Antibody substitutions against a Deinococcus helix-hairpin-helix protein

An arginine offers a binder both a positive charge to pair and a long stem to pack against, and this site presented several among short helices and exposed loop backbone. The target was a helix-hairpin-helix domain-containing protein from Deinococcus, possibly a single domain of it. All structures and binding effects described here were computed, and none were measured.

Target sequence: MPGRTMTRPGMPMMKLAVNIAPETQIAAVPGVGPKLAAAVVHARPFRNSADLIRRVKGIGPKNYVKLGLDRVFTS

Starting antibody Fv: VH: QVQLVQSGAEVKKPGASVKVSCKASGYTNNNYWLHWVRQAPGQGLEWMGETHMGKDETTYNEKFKGKATMTRDTSTSTAYMELSSLRSEDTAVYYCTILAGFPLYSSYWGQGTLVTVSS VL: DIVMTQTPLSLSVTPGQPASISCRSSQSLLNPDGNNLLEWYLQKPGQSPKLLIYKASERASGVPDRFSGSGSGTDFTLKISRVEAEDVGVYYCFQNRYLPLTFGQGTKLEIK

Numbering runs sequentially along each chain, following no antibody scheme. Antibody residues are labelled heavy or light, and all others belong to the target. Each mutant was compared with the parent sequence, the best design up to that point.

Summary for light D33→V, in CDR-L1: a predicted setback. The aspartate had hydrogen-bonded to and packed against S49, at the start of a target helix. Valine cannot make that side-chain bond, and the mutant could not be placed reliably on the target.

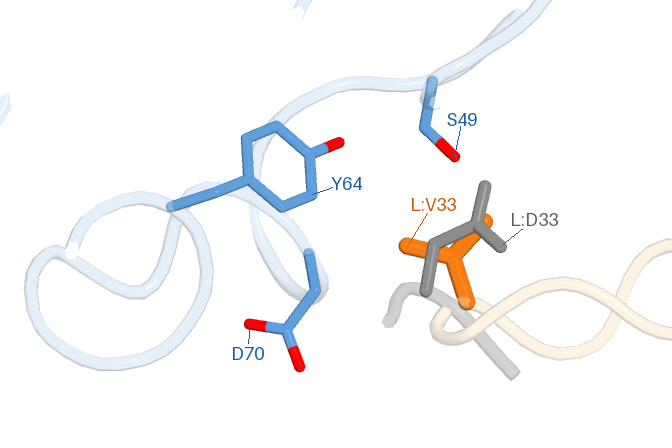
Light D33→V near target S49, Y64 and D70, with the old side chain gray, the new one orange and target residues blue. Throughout, dashed lines are the polar contacts of just the one model drawn; some don't hold up in repeat predictions, and the text doesn't count them.

Light D33→M was also called worse in the prediction. A longer, flexible side chain again left the binding mode uncertain. Together, these mutants suggested that hydrophobic bulk could not replace a good hydrogen-bond acceptor beside S49.

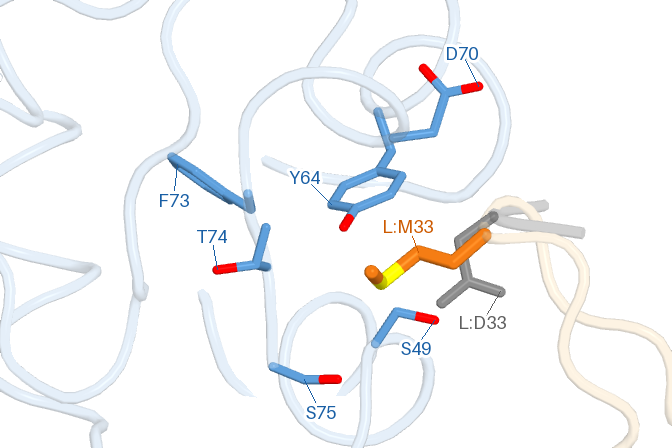
Light D33→M near target S49, Y64 and S75.

Light N31→D in CDR-L1, together with light R97→M in CDR-L3, raised predicted binding. Light D31 kept the hydrogen bond to S49 but stopped packing on A50, while light M97 retained the backbone bond to R54. Light D33 switched from S49 to Y64, and heavy A100 lost its backbone bond to R47. Both substitutions made the antibody more negative, which plausibly suited the arginines, though neither was tested alone. This mutant became the parent sequence.

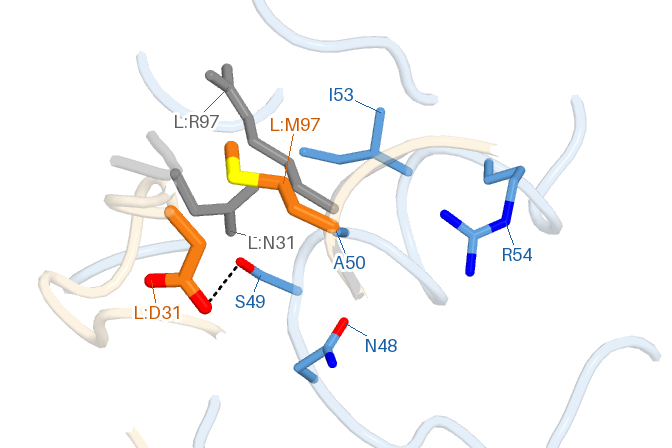
Light N31→D and light R97→M near target S49, A50 and R54.

Binding after heavy E50→T in CDR-H2 and heavy A100→R in CDR-H3 was predicted to be much weaker. Heavy E50 had formed a salt bridge with R55, and heavy A100 had only grazed R47. The mutant had no dependable pose. Removing the acid or bringing a positive charge near R47 could each have been responsible.

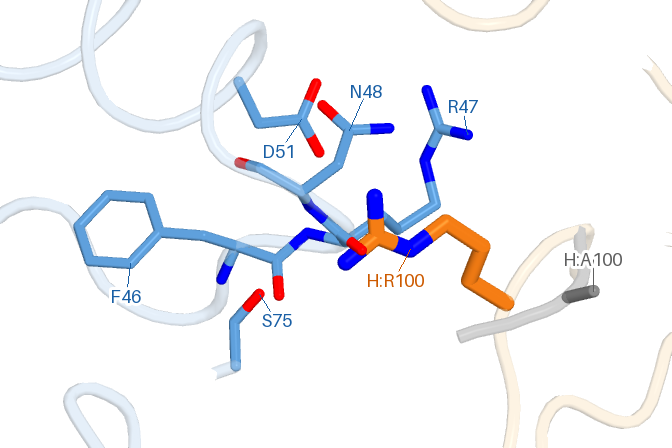
Heavy A100→R near target F46, R47 and D51, with the mutant overlaid on the parent's pose.

With heavy G101→Q installed in CDR-H3, the antibody was expected to be a far superior binder. Glycine had hardly reached R47, whereas glutamine packed against P45 in the same target loop. Heavy E50 gained a salt bridge to R54, heavy F102 shifted from N19 toward A17 and S75, and light M97 lost its bond to R54. The added side chain may have filled a gap and restrained the loop. This became the parent sequence.

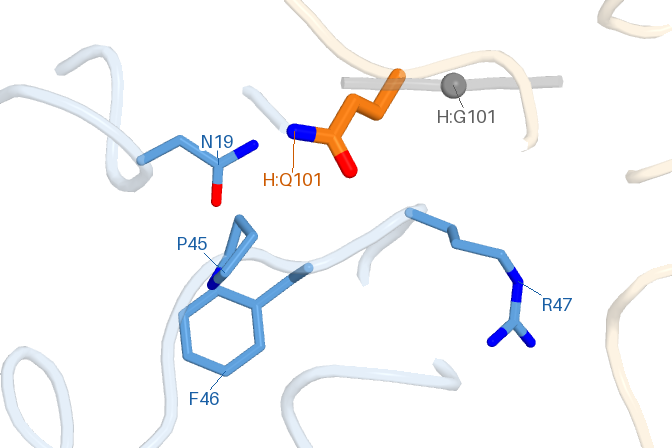
Heavy G101→Q near target P45, F46 and R47.

Summary for heavy Y105→N, in CDR-H3: a roughly neutral change in predicted binding. Tyrosine had hydrogen-bonded to the backbone of the terminal S75, while the shorter asparagine held no lasting contact. New bonds from light K55 to that backbone and from the heavy F102 backbone to N19 may have compensated. The parent sequence was kept.

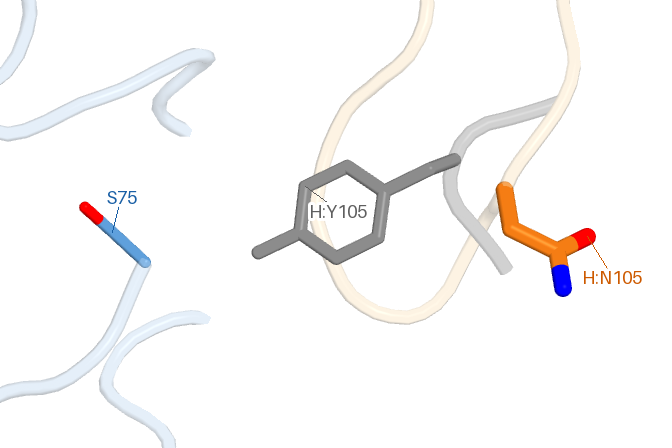
Heavy Y105→N near target S75.

For heavy Q101→F with light D31→L, the computed call was far worse. Glutamine had packed on P45 and aspartate had hydrogen-bonded to S49. With both polar side chains made hydrophobic, no convincing pose emerged, and the pairing left the cause unresolved.

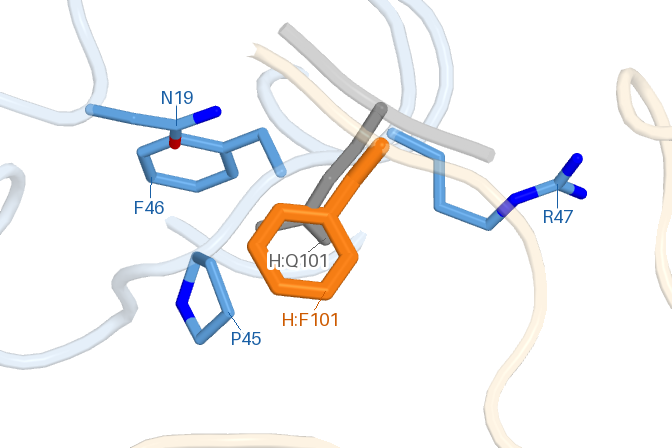
Heavy Q101→F near target N19, P45 and R47.

Here heavy F102→I, combined with light L101→F in CDR-L3, lowered predicted binding. Heavy position 102 traded packing on A17 and I20 for F46 and R47, keeping S75. The light-chain phenylalanine lay against R54, where leucine had lain against R47. Light M97 gained contacts with A50 and R54, but the bonds from heavy E50 to R54, heavy Y105 to S75 and light N96 to R47 disappeared. Either substitution could have caused this rearrangement.

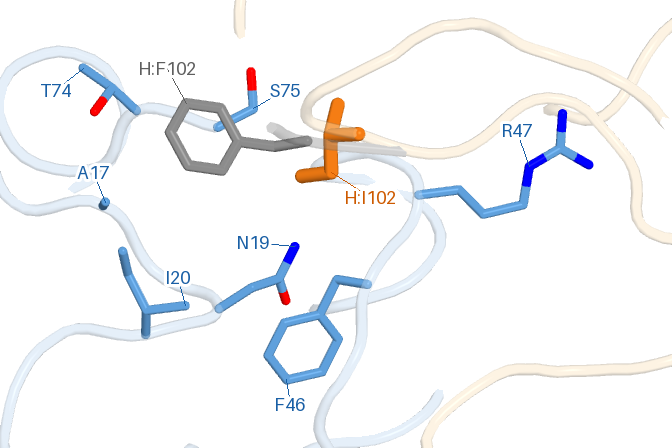
Heavy F102→I near target A17, I20, F46, R47 and S75.

Binding after heavy F102→K was modelled as much weaker. Lysine packed on S75 and bonded to its backbone, but gave up the ring's contacts with A17 and I20. Heavy K55 and heavy E57 gained contacts with H42, while heavy E50 lost R54, heavy Q101 lost P45 and heavy Y105 lost S75. A positive charge probably sat poorly on this partly nonpolar patch near R47.

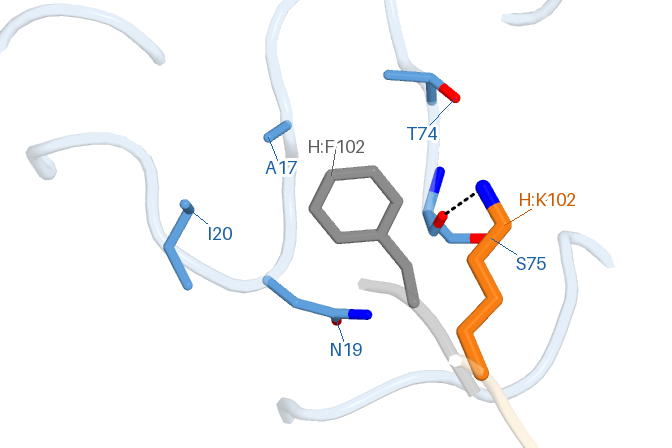
Heavy F102→K near target A17, I20 and S75.

With heavy E50→W, the antibody was predicted to be a far inferior binder. Glutamate had paired with both R54 and R55 on the target helix, and the bulky, uncharged tryptophan yielded no trustworthy pose. This suggested that losing the acid could also have explained the earlier mutant containing heavy E50→T.

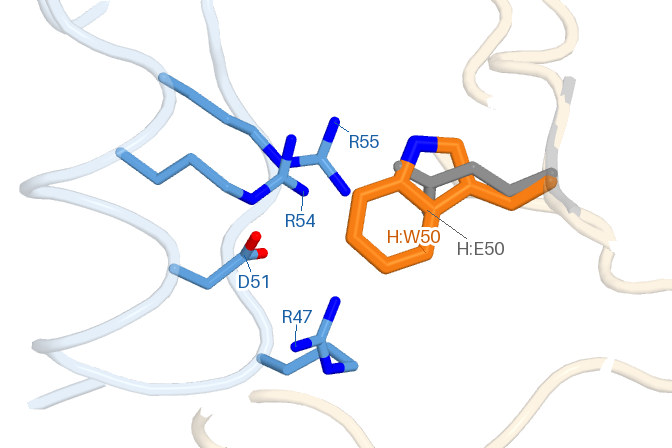
Heavy E50→W near target R54 and R55, with the mutant overlaid on the parent's pose.

Summary for light L99→F, in CDR-L3: a computed setback. Both side chains packed against R54, so the ring gained no new partner, and light N96 lost a hydrogen bond to N48. The extra bulk may have disturbed the loop, but the contacts gave no clear explanation.

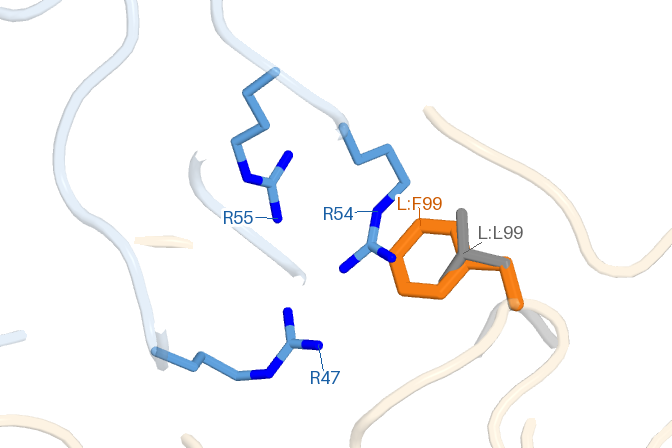
Light L99→F near target R47, R54 and R55.

Heavy F102→I on its own was called better in the prediction. Isoleucine left A17 and I20 and packed on R47, N48 and S75. Its backbone hydrogen-bonded to N19 and to the backbone of R47, suggesting that the smaller side chain let the loops settle closer together. Heavy Q101 now packed on R47, and light D33 regained S49 and reached S75. Since the earlier double mutant shared this parent, its setback pointed to light L101→F, at least in that combination. The single mutant became the parent sequence.

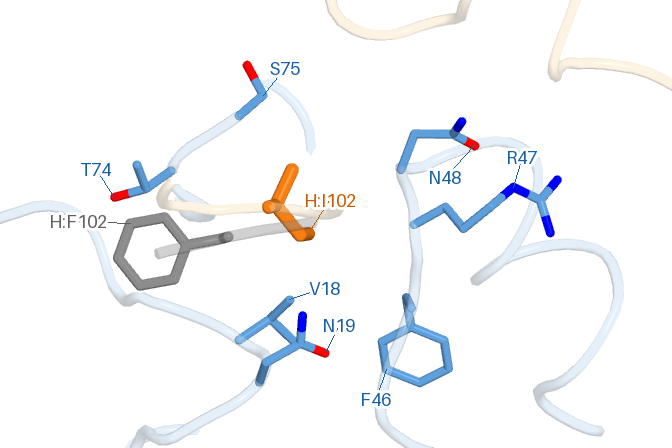
Heavy F102→I near target N19, R47, N48 and S75.

Here heavy I102→P sharply lowered predicted binding. Proline still packed on R47 and S75, but the backbone bonds to N19 and R47 vanished, probably because proline lacks an amide hydrogen and constrains the chain. Heavy E50 lost R54, heavy Y105 lost S75 and light D33 lost S49. New bonds from heavy H52 to R44 and light M97 to R54 evidently did not compensate.

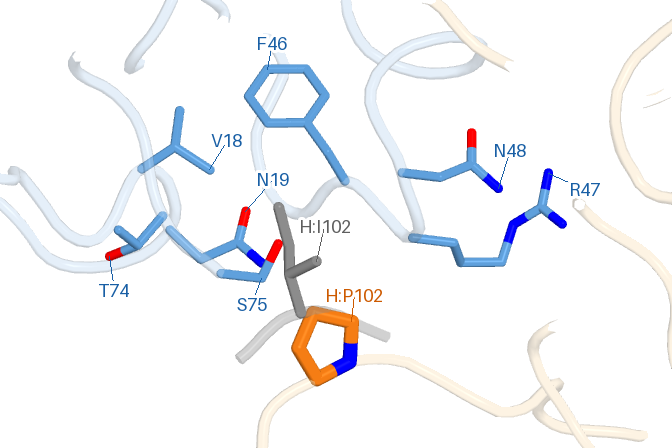
Heavy I102→P near target N19, R47 and S75.

Predicted binding after heavy N31→D, in CDR-H1, was about the same. Both residues merely brushed R44 and P45, so the acid was probably too peripheral to matter. Light N96 lost its bond to N48 here too, making that loss an unlikely sole explanation for light L99→F. The parent sequence stayed.

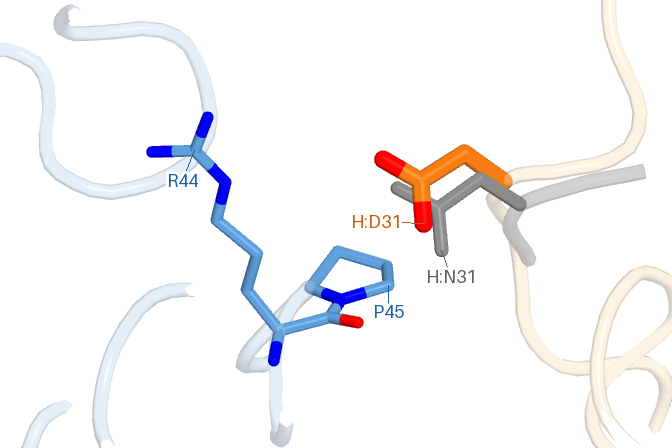
Heavy N31→D near target R44 and P45.

With heavy Q101→F alone, the model gave a far inferior binder. The ring kept the packing on R47 and added P45, and light M97 regained its bond to R54. However, heavy I102 lost its backbone pairing with R47, heavy E50 lost R54 and heavy Y105 lost S75. A rigid ring apparently displaced the loop where flexible glutamine had fitted. It may likewise have harmed the earlier mutant with light D31→L, although that had a different parent.

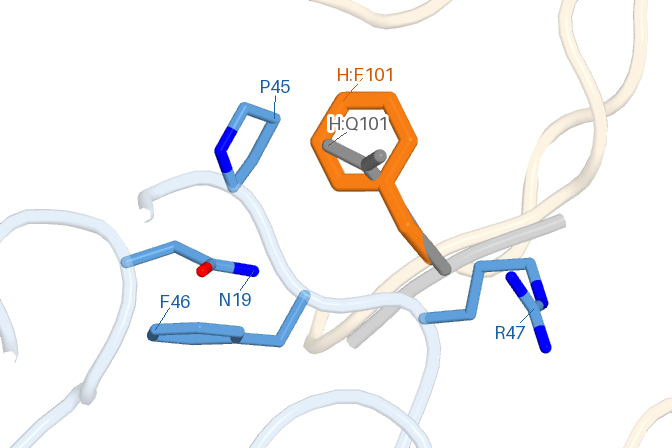
Heavy Q101→F near target P45, F46 and R47.

The best design carried heavy G101→Q, heavy F102→I, light N31→D and light R97→M. It was predicted to bind far better than the starting antibody, with a confidently modelled interface.

Final antibody Fv: VH: QVQLVQSGAEVKKPGASVKVSCKASGYTNNNYWLHWVRQAPGQGLEWMGETHMGKDETTYNEKFKGKATMTRDTSTSTAYMELSSLRSEDTAVYYCTILAQIPLYSSYWGQGTLVTVSS VL: DIVMTQTPLSLSVTPGQPASISCRSSQSLLDPDGNNLLEWYLQKPGQSPKLLIYKASERASGVPDRFSGSGSGTDFTLKISRVEAEDVGVYYCFQNMYLPLTFGQGTKLEIK

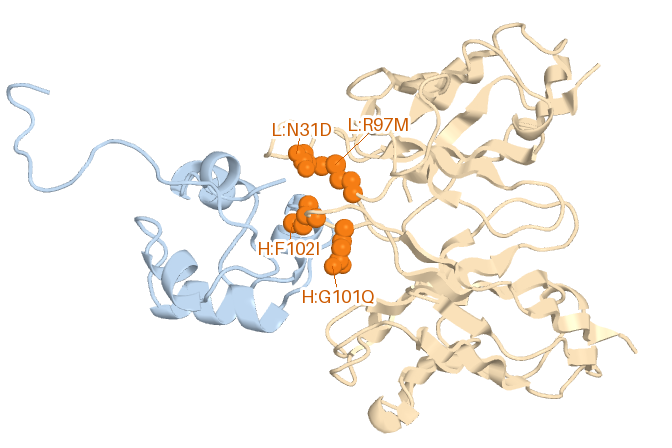
The whole final complex, with the target pale blue, the antibody pale orange and side chains differing from the start as orange spheres.

Overall, the predictions favored an acid at heavy 50 to pair with R54 and R55. Against the loop around R47, they favored glutamine over glycine or phenylalanine at heavy 101, and a compact hydrophobic residue with a free backbone amide at heavy 102. Near S49 and Y64, they favored small hydrogen-bond acceptors, with aspartates at light 31 and 33 in the best design. Leucines at light 99 and 101 suited the packing against R54 and R47, while heavy 31 and 105 tolerated the substitutions tried. The changes to avoid were hydrophobic replacements at heavy 50 or light 33, lysine or proline at heavy 102, and added aromatic bulk beside the arginines.